# A nanobody interface on an XRE family regulator

A methionine at the very start of the target chain lent the site a flexible, nonpolar side chain and an exposed backbone, beside a helical surface of mixed hydrophobic and charged residues. The target was an XRE family transcriptional regulator from Bacteroidales, possibly a single domain of it, and the binder was a nanobody. All structures and outcomes here come from computational prediction, and real binding may differ.

Target sequence: MKFCDYIRQHRESLGLAQKELAEVLSVDVPMYSRYERGQRPLKEEHIPILASKLKVDCGELRKMWIADKVLSVVNEEEDASDILNIVAENINDGKKSDYGN

Starting nanobody: EVQLAESGGGLVEPGGSLRLSCAASGRTSSIFISGWGRQAPGKQRELVATISSRGIAYYVDSVKGRFTISRDNAKNTVYLQMNSLKPEDTAVYYCNALYFSSSFHFALSWGQGTQVTVSS

Structure prediction before any mutation:
């Protein structure tokens, strides 16, 4: 599922209307609907506000939002898995994960 | 993928307590958020509580102050301590986990559910 799908499902699980989220983000309901449908990306400043309203950890929500952006870049590539593994290896540079395979 | 198994449900009198457990297996290190939902007869499933991988917990208003969500990382287990139980807490309780799958997608797993009955 995409980040926008998680946001929608979580809002629904709380019984919140889209207008309640639109109000806290200071956008109109049609704009909020676009965020939930993945037709417009959420902004970084929205994440803490959403986390508070949706009763989820802000740090985890931010990680998911960033991961979703990375996935949108690489998922059109034939080598998406390989690309992501290369990135992961370079972040964890002190580890020999290729060797342990 | 993450597999989840609930236990600890049962019959309890009003004012009583139960502790639910949710044991996770599989890709447990990739879990971002764990949680509990419940579904009462004839109602939609509703959120109860969430806990992040860092231990940050949130509760819906109807259970705040009565329920406590916690985790034991060594056992890959999330708990729901339910105190001061009321008849309206009667439901099937499901745990869930939001995680990053090995196919590079977000995934939400649910357990099979455990029945909690609070007799009036």
């Amino acid at each position: 599922m995409k980040f926008c799908d998680y946001i929608r499902q979580h809002r629904e699980s709380l019984g919140l209307a889209q207008k309640e989220l639109a109000e806290v983000l200071s956008v109109d309901v049609p704009m909020y609907s676009r965020y939930e449908r993945g037709q417009r990306p959420l902004k970084e400043e929205h994440i803490p506000i959403l986390a508070s309203k949706l009763k989820v950890d802000c740090g985890e929500l931010r990680k998911m939002w960033i991961a979703d952006k990375v996935l949108s870049v690489v998922n059109e590539e034939e080598d998406a898995s390989d690309i992501l593994n290369i990135v992961a290896e370079n972040i964890n540079d002190g580890k020999k994960s290729d060797y342990g395979n | 993928e993450v597999q989840l198994a609930e236990s600890g449900g049962g019959l309890v009198e009003p004012g009583g307590s139960l502790r639910l457990s949710c044991a996770a297996s599989g890709r447990t290190s990739s879990i971002f958020i764990s949680g509990w939902g419940r579904q009462a007869p004839g109602k939609q499933r509703e959120l109860v509580a969430t806990i992040s991988s860092r231990g940050i917990a949130y509760y819906v208003d109807s259970v705040k102050g009565r329920f406590t969500i916690s985790r034991d990382n060594a056992k890959n287990t999330v708990y729901l301590q339910m105190n001061s139980l009321k008849p309206e807490d009667t439901a099937v309780y499901y745990c869930n986990a939001l995680y990053f799958s090995s196919s590079f997608h977000f995934a939400l797993s649910w357990g099979q559910g455990t029945q909690v009955t609070v007799s009036s």

Residues are numbered sequentially along each chain, not by an antibody scheme, and belong to the nanobody unless marked as the target's. Each design was built from and compared with the baseline, the best sequence up to that point.

## Contacts of the three CDRs

The first replacement, L108P, changed a CDR3 leucine that lay against target M1. The design underperformed the starting sequence in silico. No reliable pose emerged, perhaps because proline shortens the nonpolar side chain and constrains the backbone.

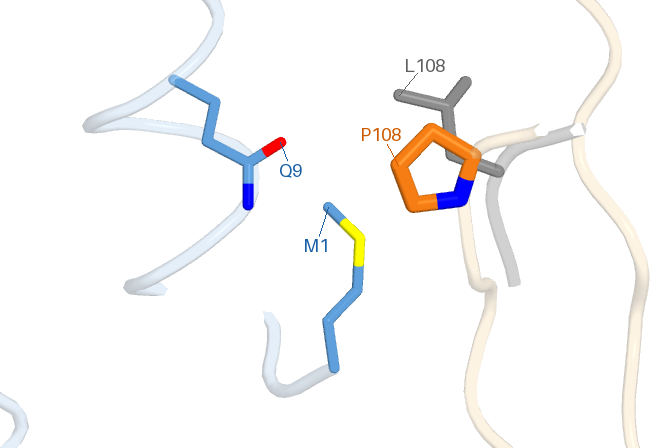
L108P laid onto the earlier pose near target M1 and Q9, with the old side chain gray, the new one orange and target residues blue. Only one of the repeated predictions is pictured each time, with dashes for its possible hydrogen bonds; the text goes by what most predictions agree on, which may be fewer bonds.

In CDR1, F32L replaced a ring resting on target K63 and M64. This design also underperformed, and its placement was uncertain. Leucine is hydrophobic too, but may not match the broad, flat surface of phenylalanine.

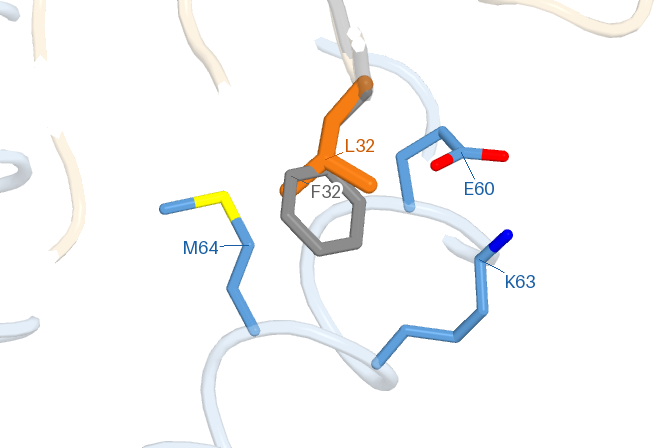
F32L laid onto the earlier pose, beside target E60, K63 and M64.

S52H altered a CDR2 serine that touched and hydrogen-bonded to target D57. The baseline outperformed it. The model found no convincing pose, and the bulkier imidazole may not fit where a small hydroxyl met the carboxylate.

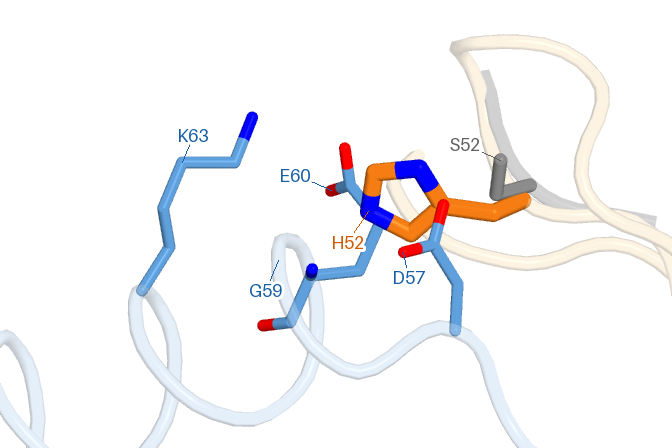
S52H laid onto the earlier pose, near target D57, G59, E60 and K63.

I33L + L98G + F106L changed three hydrophobic residues. I33 had touched target E60 and L98 target Y6 and M64, while F106 contacted target M1, M64, A67 and D68. The combination underperformed in silico and was not placed with confidence. Lost nonpolar surface is a plausible cause, though no single replacement can be blamed.

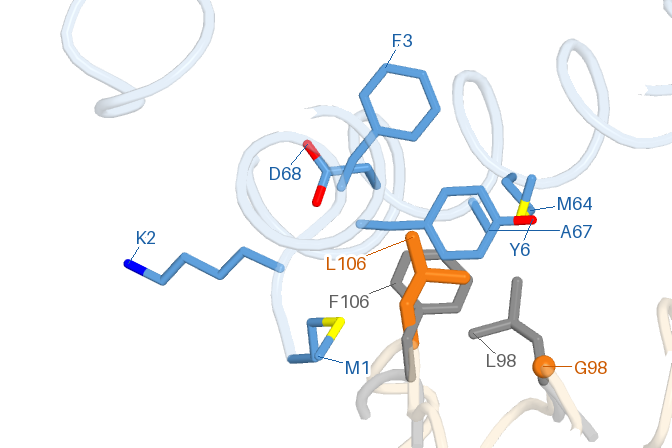
F106L and L98G with target M1, K2, F3, Y6, M64, A67 and D68.

Y58E removed a CDR2 tyrosine lying along target K55, V56 and D57. It underperformed, so the starting sequence remained the baseline. With no dependable pose, it is unclear whether the lost packing or the new side chain was responsible.

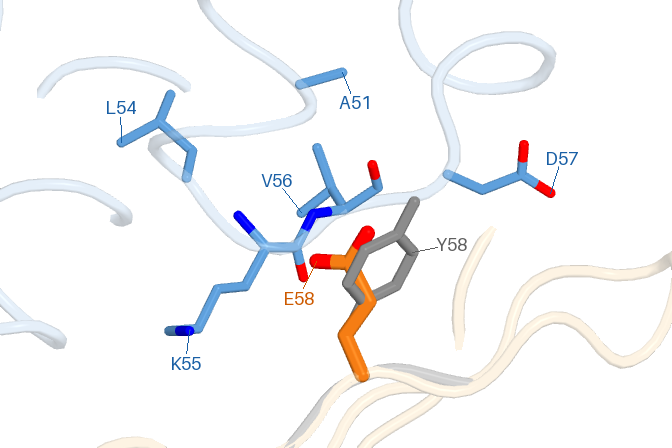
Y58E laid onto the earlier pose, near target A51, L54, K55, V56 and D57.

## CDR3 and its neighbouring loops

F100L + F104L exchanged two CDR3 rings for leucines. F100 had packed against target L71, and F104 against target S81 and L84. The design outperformed the baseline in silico and replaced it. L104 took over the contact with target L71, which L100 now only grazed, and F106 gained target K2 and F3. The smaller side chains may together have let the loop settle closer to the target's N-terminus.

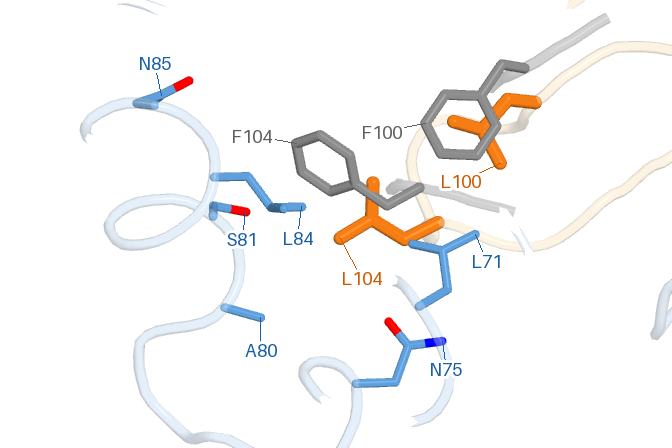
F104L and F100L near target L71, N75, A80, S81, L84 and N85.

F106P changed the residue that now contacted target M1, K2, F3, M64, A67 and D68 and formed a backbone hydrogen bond with target M1. It underperformed by a wide margin, leaving no credible pose. Proline lacks both an aromatic ring and an amide hydrogen, so it probably compromised the packing and possibly the backbone pairing.

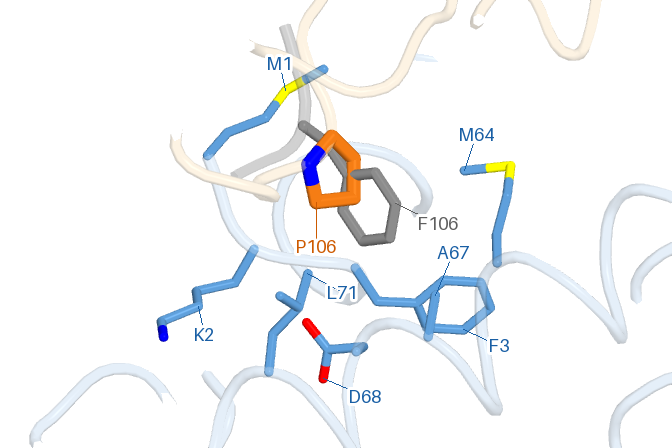
F106P laid onto the earlier pose, among target M1, K2, F3, M64, A67, D68 and L71.

S53D + R54K + Y58R reworked CDR2, where S53 hydrogen-bonded to target E60, R54 formed a salt bridge with target D57, and Y58 covered target K55, V56 and D57. The baseline far outperformed this design, for which no firm pose was obtained. Aspartate near target E60 and arginine near target K55 could each meet a like charge, but their effects were not separated.

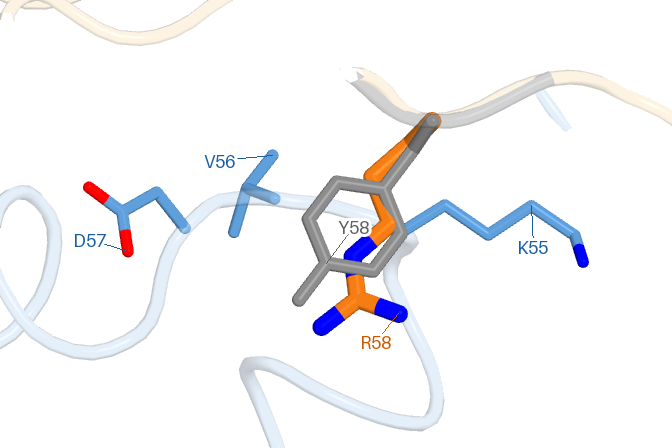
Y58R laid onto the earlier pose, beside target K55, V56 and D57.

## CDR1 and the hydrophobic centre

F32Y added a hydroxyl to the ring that, in this baseline, rested on target M64. In silico it underperformed heavily. The pose became unreliable, which, together with F32L, suggests a position sensitive to both shape and polarity.

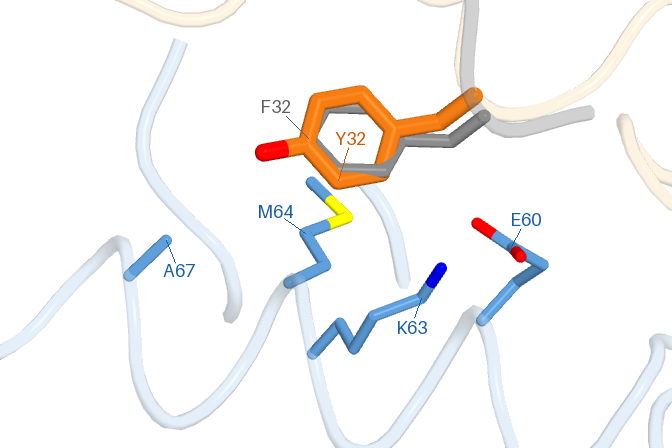
F32Y near target E60, K63, M64 and A67.

I33F enlarged the adjacent residue, which touched target V56 and E60. This design outperformed the baseline and was carried forward. F33 kept both contacts and reached target Y6, L61 and M64, while F32 gained target E60. The ring probably filled a largely hydrophobic space that isoleucine had only partly occupied.

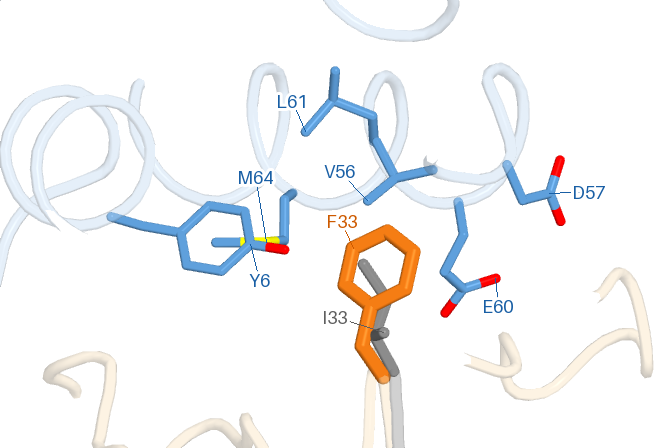
I33F among target Y6, V56, D57, E60, L61 and M64.

Next came I56V + Y58D + L98I. I56 had touched target D57, Y58 target K55, V56 and D57, and L98 target Y6 and M64. Together the replacements outperformed the baseline in silico, and all three were kept. Nanobody V56 still met target D57, D58 touched only target K55, and I98 contacted target M1 and Y6. Aspartate may suit the nearby lysine, although no salt bridge was seen and glutamate had underperformed here in an earlier background. The gain could equally have come from either of the other replacements.

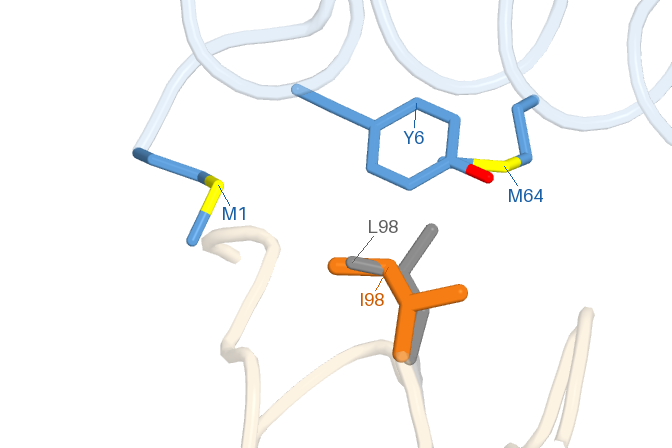
L98I beside target M1, Y6 and M64.

## The CDR3 tip and CDR2 serine

L104I + F106L altered the leucine on target L71 and the phenylalanine on target M1, K2, F3, M64 and D68. The pair underperformed severely and could not be placed reliably. Leucine may cover too little of the surface beneath F106, but it was never tested alone at that position.

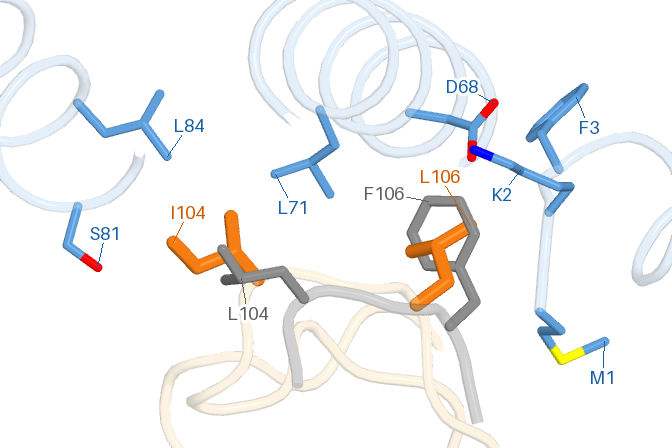
F106L and L104I near target M1, K2, F3, D68, L71, S81 and L84.

A107E put a charge on a residue that only brushed target M1. The design roughly matched the baseline in silico and was not adopted. E107 made no persistent contact with the target, and probably faced solvent.

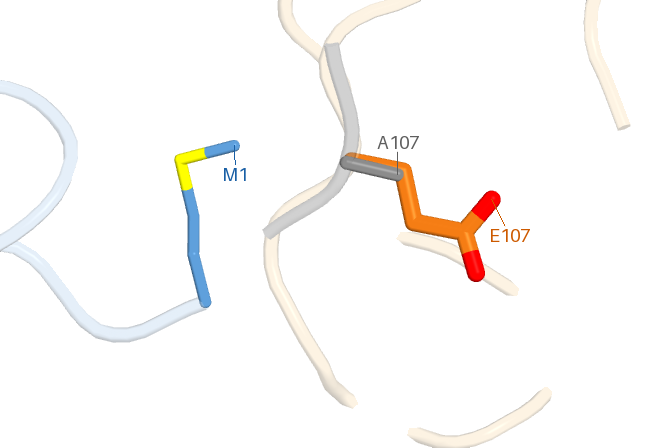
A107E beside target M1.

S53L + L104I changed the serine bonded to target E60 and the leucine on target L71. The result was marked underperformance. I104 still met target L71, but L53 had no stable contact and I98 lost target M1. Leucine cannot hydrogen-bond through its side chain, a likely cost, although the altered branching at position 104 may have contributed.

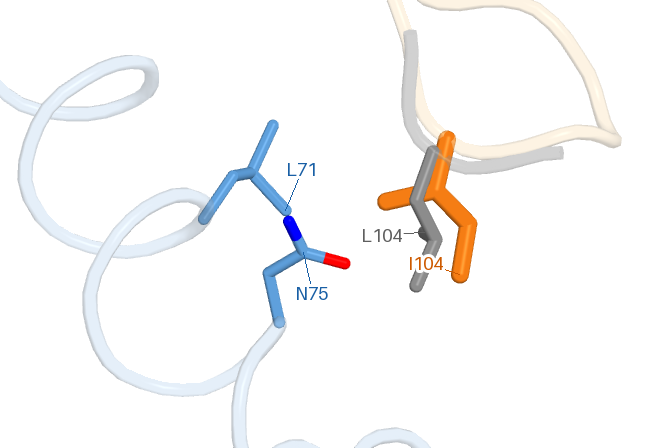
L104I near target L71 and N75.

## CDR1 and the polar contacts of CDR2

F32V + D58S shrank the ring on target E60, K63 and M64 and neutralised the aspartate against target K55. The baseline outperformed it by a large margin. No trustworthy pose resulted, consistent with the earlier sensitivity at F32, though the serine's share is unknown.

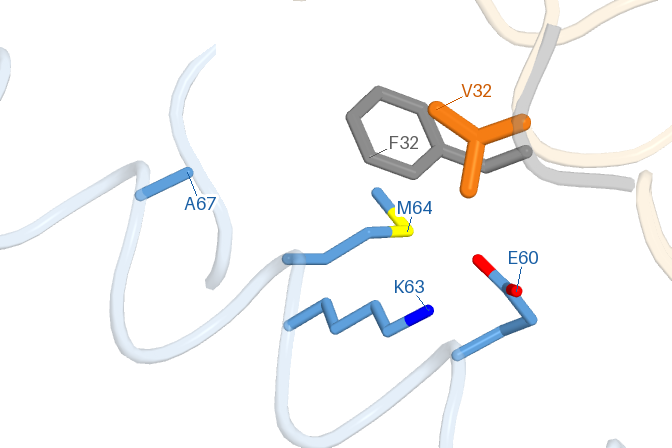
F32V near target E60, K63, M64 and A67.

F32G + F33V + D58Y removed both CDR1 rings, which together covered target V56, D57, E60, L61, K63 and M64, and restored tyrosine beside target K55. In silico the design greatly underperformed, and its position was unresolved. Much of the central packing had presumably been lost, and the tyrosine did not compensate.

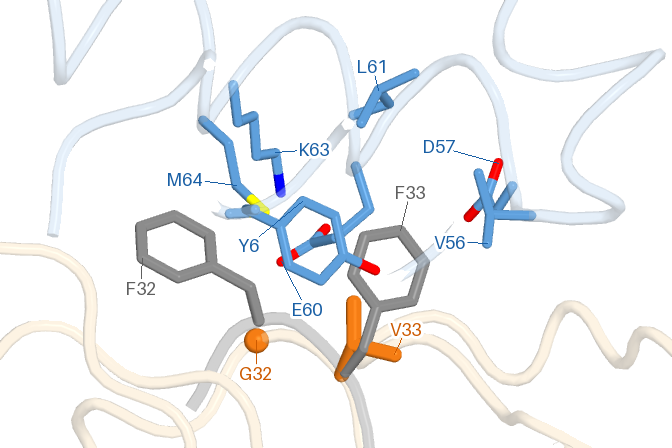
F33V and F32G laid onto the earlier pose, near target Y6, V56, D57, E60, L61, K63 and M64.

S53L + A107N replaced the serine bonded to target E60 and the alanine at the edge of target M1. This pair underperformed sharply. L53 and N107 only skimmed those respective residues, and I98 again lost target M1. Because position 107 had tolerated glutamate and both S53L designs fared poorly, the missing hydrogen bond is the likelier explanation, though S53L was never isolated.

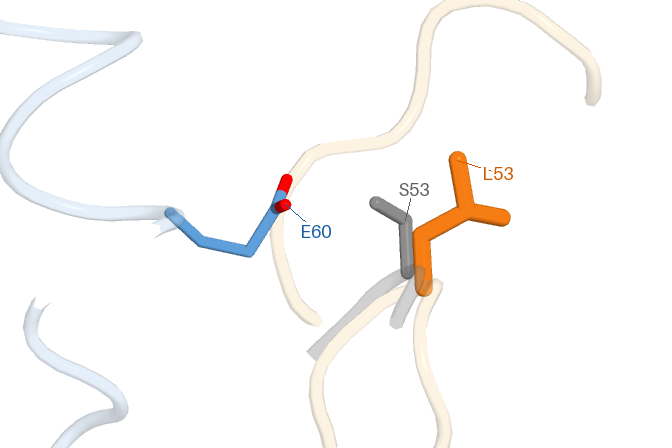
S53L beside target E60.

## The interface as a whole

The best design carried I33F + I56V + Y58D + L98I + F100L + F104L. It far outperformed the starting nanobody in silico, with a moderately confident predicted interface.

Final nanobody: EVQLAESGGGLVEPGGSLRLSCAASGRTSSIFFSGWGRQAPGKQRELVATISSRGVADYVDSVKGRFTISRDNAKNTVYLQMNSLKPEDTAVYYCNAIYLSSSLHFALSWGQGTQVTVSS

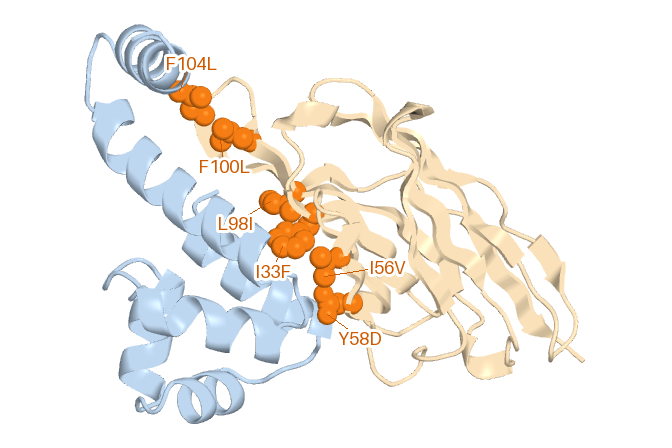
The final complex, with the target pale blue, the nanobody pale orange and side chains that differ from the start as orange spheres.

The predictions favor three phenylalanines around target M64: F32 beside target E60 and K63, F33 reaching target V56 and L61, and F106 covering the target's N-terminus while its backbone pairs with target M1. Aliphatic side chains suit the flanks, with I98 on target M1 and Y6 and L104 on target L71, although both arrived in combinations.

Facing the acidic target residues D57 and E60, the predictions favor small hydrogen-bonding side chains at S52 and S53, alongside the salt bridge from R54. Target K55 was met by T50, D58 and a salt bridge from D61, with the like-charged nanobody K64 close by. Framework L47 lay on target H10, S13 and L14, but neither it nor T50, D61 or K64 was varied.

The modelled results argue against proline at 106 or 108, smaller or hydroxylated side chains at 32 and added bulk at 52, and less directly against losing the hydroxyl at 53 or the rings at 33 and 106. Position 107 appeared to have room for variation.